The target is DNA-binding protein HU from Sutterella wadsworthensis.

Target sequence: MNKTELTAAVAQKAGLSKSDAAKVLGAFFETVSEELSKGQAVQIIGFGNFEVADYKARTGRNPQTGAVLEIPAGKRPKFTAGSALKKAVAG

Starting minibinder sequence: SKEKIRSLKKIIKKIGEDILRLGDESNRRSENGIDDEKTEELFKDTWFASNAYLVQEKGLKEEMEREAQ

In silico complex, binder last:
């Protein structure tokens, strides 16, 4: 199910227009982003975590060009899959 | 129906594969210090796909309960 299909399903289940459902889903994502910017994780029990992780400074490479990069330390987004999601994919 | 259950399981597996692929790419970019619009888009897409997964999984659970009655 892609984003368009999800919006339609939510609209039908909630009795909303597709436009209103899209607004609600967008607002939900923005709320998650705000929590992440505060350093708060968003945990979906049994599924996975959307969080901000600390990364140490290191030397890396641009995957497109192969060029050497100096990667600064910082906080960047991370998704960690839970066991139920991994099991469902593995079959 | 058993056929609907089978179909839902296939859909859920496909969405789960997309979630892992999108999430892994977003994470790899974060690990390499890439903080651009593409990385943000991948993270957002992972979030939306995760919601799609959860909606379908709820539907599967409901159909399995219906078939068990």
């Amino acid at each position: 199910m892609n984003k368009t299909e999800l919006t339609a399903a939510v609209a039908q289940k909630a009795g909303l227009s597709k436009s209103d459902a899209a607004k609600v889903l967008g607002a939900f994502f923005e709320t998650v982003s705000e929590e992440l910017s505060k350093g708060q994780a968003v945990q979906i029990i049994g599924f996975g975590n959307f969080e901000v992780a600390d990364y140490k400074a290191r030397t890396g490479r641009n995957p497109q060009t192969g060029a050497v990069l100096e990667i600064p330390a910082g906080k960047r987004p991370k998704f960690t899959a839970g066991s139920a999601l991994k099991k469902a994919v593995a079959g | 129906s058993k056929e609907k259950i089978r179909s839902l399981k296939k859909i859920i597996k496909k969405i789960g594969e997309d979630i892992l692929r999108l999430g892994d790419e977003s994470n790899r970019r974060s690990e390499n210090g890439i903080d651009d619009e593409k990385t943000e888009e991948l993270f957002k897409d992972t979030w939306f796909a995760s919601n799609a997964y959860l909606v379908q999984e709820k539907g599967l659970k409901e159909e399995m309960e219906r078939e068990a009655q």

Every structure and every change in binding described here is computed, not measured.

Does T46L/F48Q confer improved recognition of the target?

Result: No; predicted recognition is about the same. In the binder's second helix, L46 meets target F50 and F79 as threonine did. Binder F48 lay against target K3, L25 and F29, whereas the polar Q48 only grazes K3 and L6. The substitutions may each matter little or may offset one another. The starting design remains the template, the best so far and the one on which new substitutions are made.

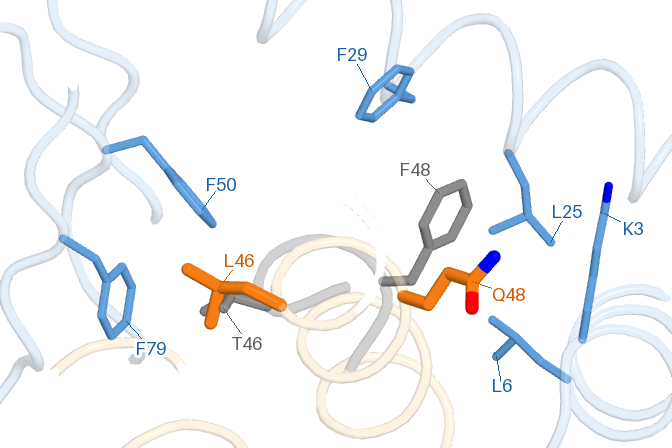
T46L/F48Q with target K3, L6, L25, F29, F50 and F79, showing old side chains in gray, new ones in orange and target residues in blue. In every panel, a dashed line is a polar contact in that particular model; the discussion ignores those that don't recur across predictions.

Which direction does the affinity for the target move with L20T?

Result: Sharply downward, by prediction. L20, in the binder's first helix, rests against target L85 and V89, and with threonine there no reliable complex emerges. A shorter, more polar side chain probably covers this hydrophobic patch poorly.

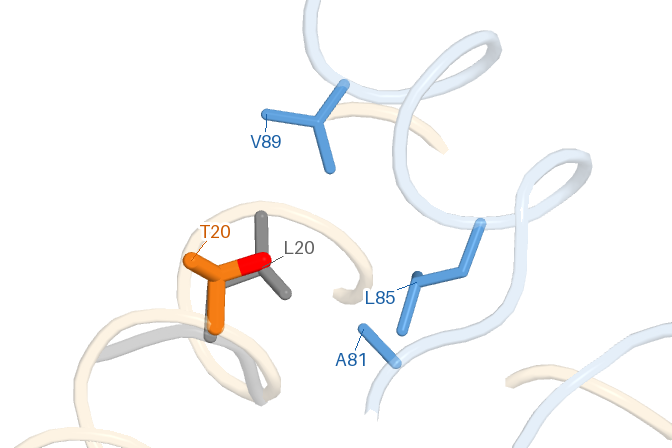
L20T laid onto the template's pose, with target A81, L85 and V89.

Is the N27L variant worth pursuing for binding?

Result: No, it is predicted to bind far worse. N27, in the first helix, lies against target K78 and hydrogen-bonds to the backbone of target F79. Leucine is similar in size but its side chain cannot make that bond, which may be why this design has no dependable placement.

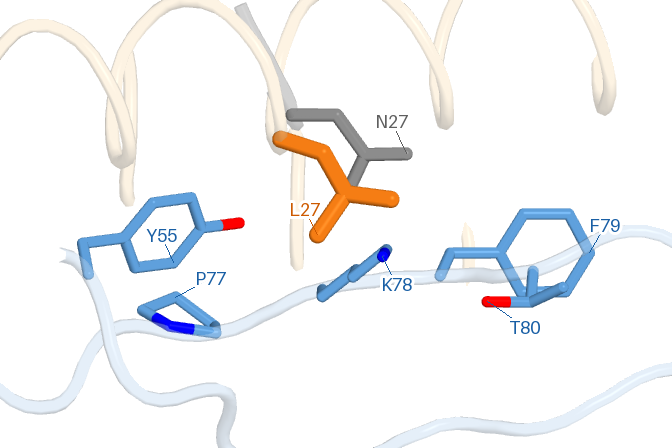
N27L superimposed on the template's pose, near target P77, K78 and F79.

Does E17Y improve recognition of the target?

Result: No, predicted recognition worsens greatly. E17, in the first helix, touches target V89, and the tyrosine design finds no convincing bound arrangement. An aromatic ring might seem a good partner for valine, and this contact alone does not explain the loss.

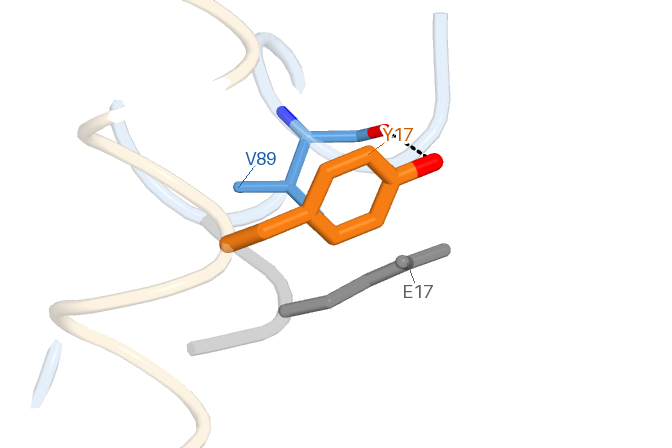
E17Y beside target V89.

Which way does affinity move with W47I?

Result: Upward, by prediction, and this design becomes the template. In the second helix, W47 reached target F28, F29, V32, V42, I44 and F50; isoleucine keeps all but V42 and I44. Binder N51 gains contact with target L25, while binder I19 leaves target L85 and binder S30 loses its hydrogen bonds to target R76 and P77. Since the gain comes despite lost contacts, a compact branched side chain may simply fit this hydrophobic surface more comfortably than a broad indole.

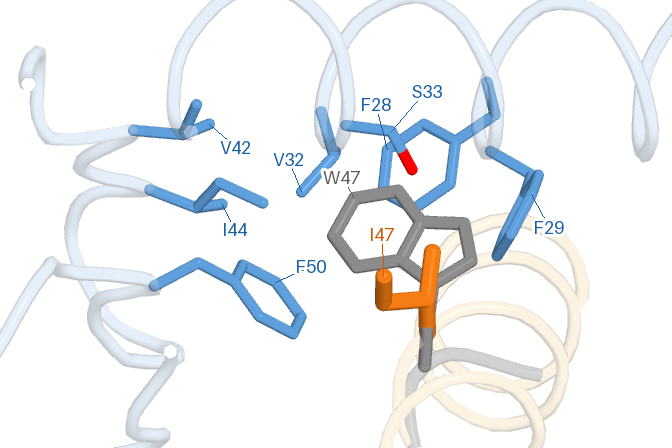
W47I among target F28, F29, V32, V42, I44 and F50.

Is I15W/E17F worth pursuing for binding?

Result: No, it is expected to bind far worse. In the template's first helix, I15 has no consistent partner and E17 touches target V89. With large aromatics at both positions, the binder cannot be placed reliably. This echoes E17Y, though the tryptophan may contribute too.

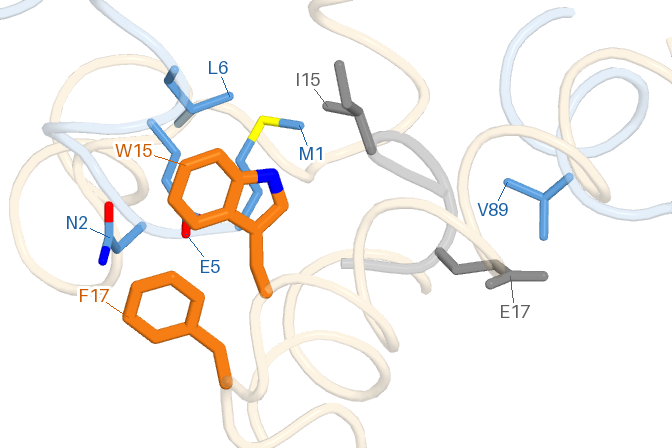
I15W/E17F laid onto the template's pose, with target M1, N2, E5, L6 and V89.

Does E31L/Y53L confer better recognition?

Result: No, modelled recognition falls steeply. Binder E31, in the first helix, only brushes target R58 in this template, while binder Y53, in the second, lies against target F47 and L85. The design yields no trustworthy complex. Losing the ring from that hydrophobic site is a plausible cause, but neither substitution is tested alone.

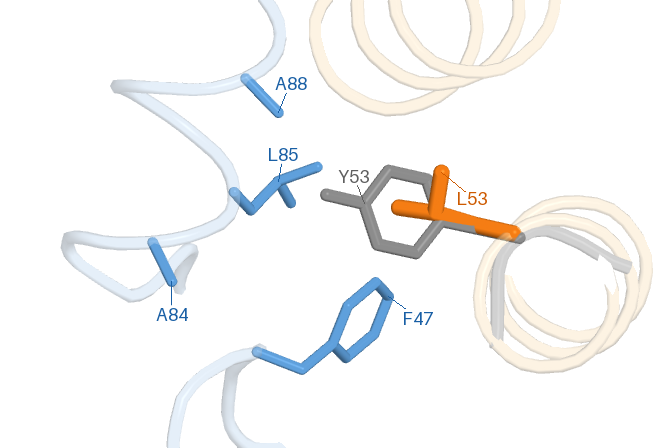
Y53L overlaid on the template's pose, with target F47, A84, L85 and A88.

Where does affinity go with N27L/A49L?

Result: Far downward, in the prediction. Binder N27 again gives up the amide that bonds to the backbone of target F79, and A49, in the second helix, had only a glancing contact with target L6. No clear binding mode remains. N27L was already very damaging alone, and a larger side chain at 49 does not rescue it.

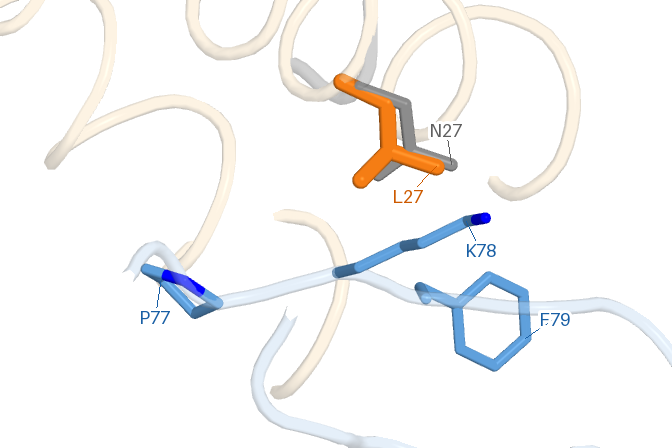
N27L laid onto the template's pose, beside target P77, K78 and F79.

Is the Q56L/G59A variant worth pursuing?

Result: Yes, it is predicted to bind better, and both substitutions join W47I in the template. In the second helix, Q56 only skimmed target A9 and K13, whereas L56 settles against V10 and K13. Binder A59 reaches target A14, where glycine had no steady partner. The first helix also engages, with S7 hydrogen-bonding to target K13 and I11 and I15 meeting target M1 and L6, although binder F48 loses target F29. Added nonpolar contact and alanine's greater helix preference could both help; their shares are unknown.

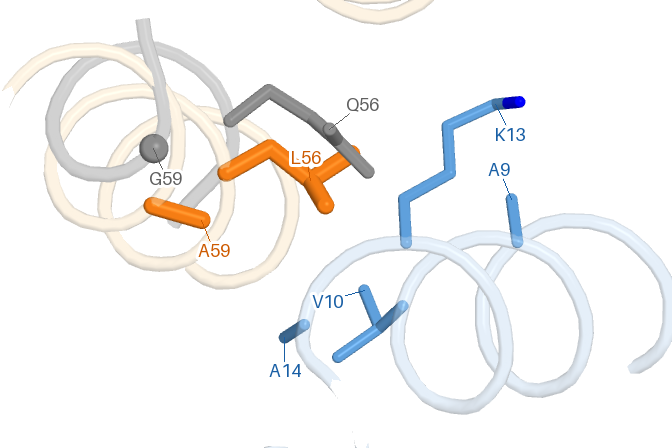
Q56L/G59A with target A9, V10, K13 and A14.

Does N27T/L56K improve recognition of the target?

Result: No, predicted recognition is much poorer. Binder T27 still touches target K78 but lacks the hydrogen bond to F79. Binder K56 gives up leucine's hold on target V10 and K13 and scarcely reaches M1 and A9. Binder S7 and L8 also lose target K13, and I11 loses target M1. Threonine may be too short for the bond, and a positive charge may be unwelcome beside the target's lysine.

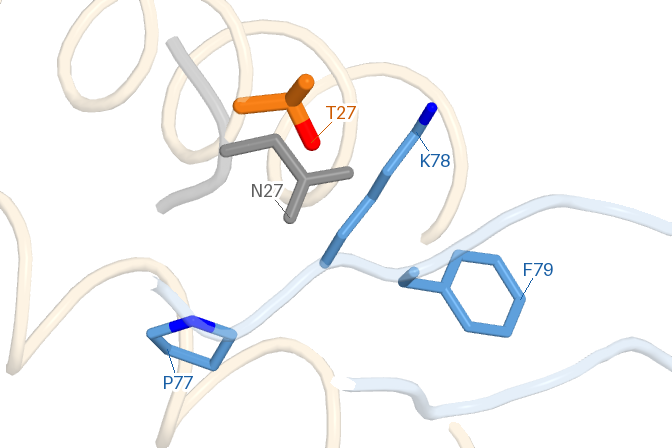
N27T beside target P77, K78 and F79.

Which direction does affinity take with E31F/L56W?

Result: Steeply downward, as computed. In the template, binder E31 lies against target Y55 and hydrogen-bonds through its backbone to target R58, while binder L56 meets target V10 and K13. The design has no well-defined position on the target. Either aromatic could be too bulky for its site.

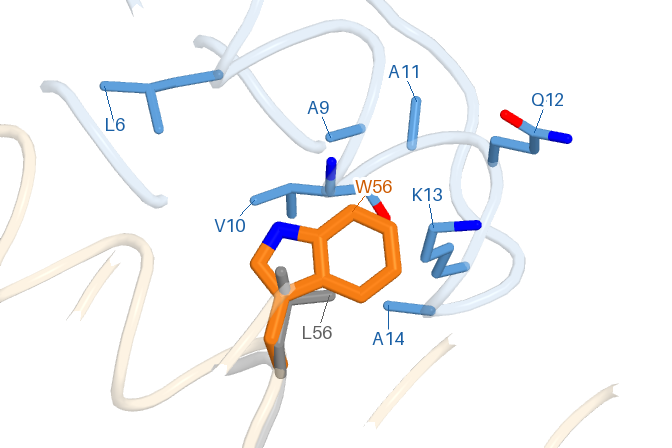
L56W superimposed on the template's pose, with nearby target residues including A9, V10, K13 and A14.

Is L20Y/L54Y worth taking further?

Result: No, it is predicted to bind far worse. Binder L20 contacts target L85, K86 and V89, and L54, in the second helix, nestles among target F28, I44 and F47. With both replaced, no credible complex forms. These sites may lack room for a ring or a partner for its hydroxyl, though either substitution could account for the loss.

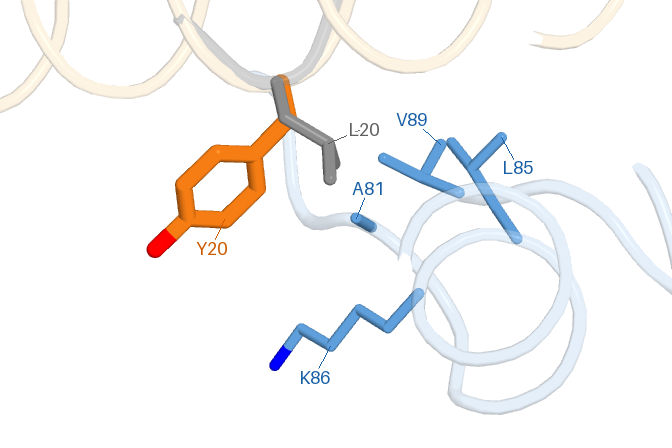
L20Y laid onto the template's pose, with target A81, L85, K86 and V89.

Does K44M/N51Y confer improved recognition?

Result: No; predicted recognition is essentially unaffected, and the template stays. In the second helix, M44 touches target F29 as lysine did. Binder Y51 keeps target L25 and F28 and trades asparagine's hydrogen bond to the V24 backbone for packing against that residue. Binder F48 regains target F29 but loses L6, while binder K13 and L54 lose target V89 and F28, respectively. The gains and losses may balance.

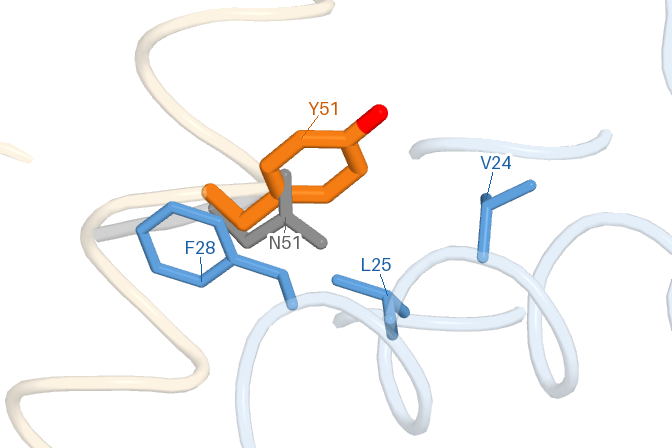
N51Y with target V24, L25 and F28.

Which way does affinity move with I11V/F43H?

Result: Far downward, by prediction. I11, in the first helix, touches target M1 and K13, and F43, in the second, sits among target L36, F50, P77, K78 and F79. The design cannot be positioned with confidence. The smaller, more polar histidine probably suits that largely hydrophobic pocket poorly, although shortening I11 may also cost something.

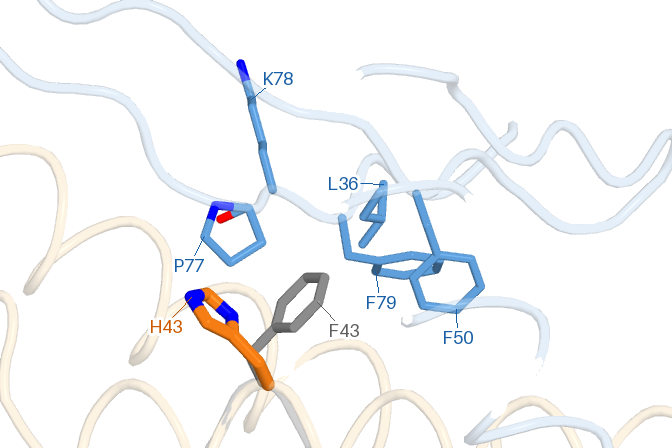
F43H overlaid on the template's pose, among target L36, F50, P77, K78 and F79.

Is the E31D/F43L variant worth pursuing for binding?

Result: No, it is expected to bind worse. Binder D31 keeps glutamate's contacts and adds a hydrogen bond to target Y55 and a salt bridge with target K78. Binder L43, however, retains only target P77 from the pocket that phenylalanine filled. The likely reading is that the new polar contacts cannot repay the lost hydrophobic packing.

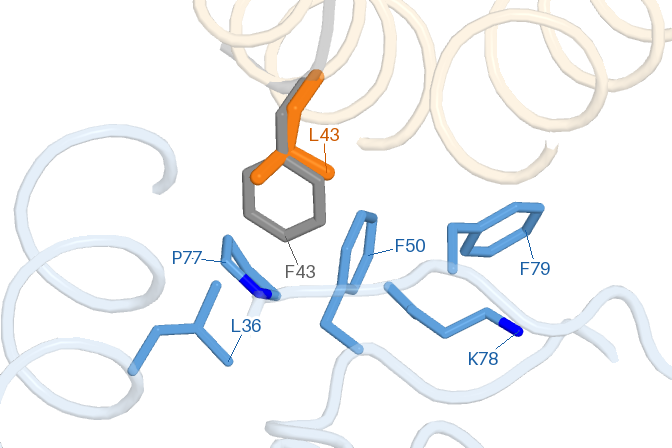
F43L with target L36, F50, P77, K78 and F79.

Does D35L/I47L give better recognition of the target?

Result: No, modelled recognition worsens. In the binder's loop, L35 still touches target R76 but cannot form aspartate's salt bridge with it. Binder L47 keeps target F29, V32 and F50 but no longer reaches F28. The missing charge, the altered branching or both could be responsible.

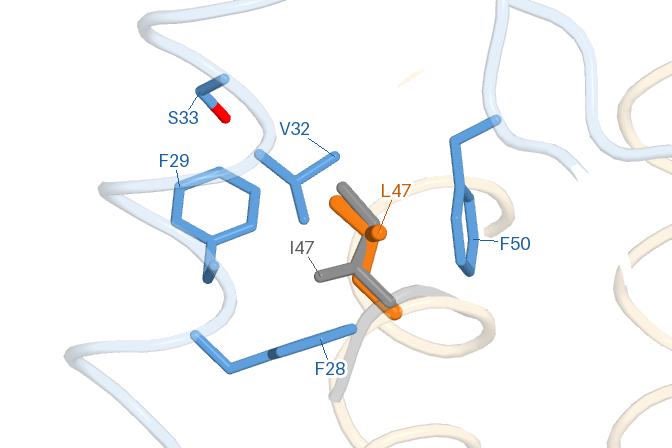
I47L among target F28, F29, V32, S33 and F50.

Which direction does affinity move with S30A/N51G?

Result: Strongly upward, by prediction, and this design becomes the template. A30, in the first helix, touches target R76 as serine did. Binder G51 loses the hydrogen bond to target V24 and only grazes L25 and F28, but binder F48 regains target F29 and binder S50 picks up target F28. Removing the side chain may let the second helix settle closer, and alanine may steady the first. Neither substitution is isolated, and the contacts do not fully explain so large a gain.

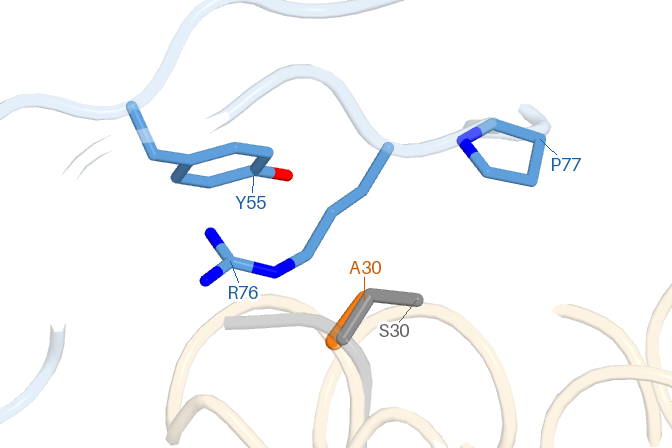
S30A with target Y55, R76 and P77.

Is A30Q worth pursuing?

Result: Not for binding, which is predicted to be about unchanged, so the template keeps alanine. Binder Q30 retains target R76 and adds P77, while binder F43 loses target F79. This position appears to accept a longer polar side chain without benefiting from it.

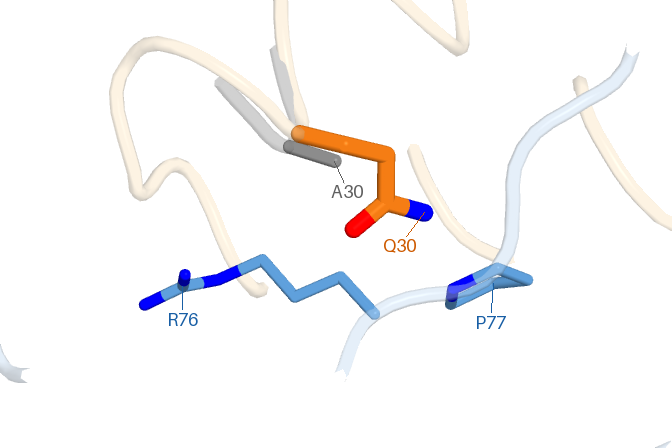
A30Q beside target R76 and P77.

The best design overall carries S30A/W47I/N51G/Q56L/G59A. It is predicted to bind far better than the starting design, and its interface is modelled with confidence.

Final sequence: SKEKIRSLKKIIKKIGEDILRLGDESNRRAENGIDDEKTEELFKDTIFASGAYLVLEKALKEEMEREAQ

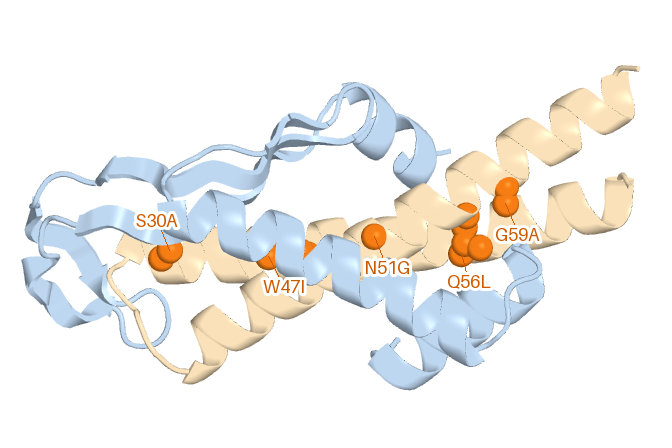
The whole final complex, with the target in pale blue, the binder in pale orange and the side chains that differ from the start as orange spheres.

What does this target want from a binder?

The predictions favor a closely fitted hydrophobic face on the binder's second helix. That means phenylalanine at 43 for the pocket around target L36, F50 and P77, and isoleucine rather than tryptophan at 47, against target F28, F29 and V32. Binder Y53 and L54 flank target F47, and the pair L56 and A59 extends the face to target V10, K13 and A14. On the first helix, they favor leucine at 20 against target L85 and V89, asparagine at 27 to bond with the backbone of target F79, and keeping glutamate at 17. The small residues A30 and G51 are favored together, although position 30 also accepts glutamine.

The clearest things to avoid in the binder, each tested alone, are threonine at 20, leucine at 27 and tyrosine at 17. Paired substitutions argue, less directly, against histidine or leucine at 43, leucine at 47 or 53, tyrosine at 20 or 54, and lysine or tryptophan at 56. Across the series, predicted binding seems to depend more on how well a side chain fits its site than on added bulk or extra polar bonds.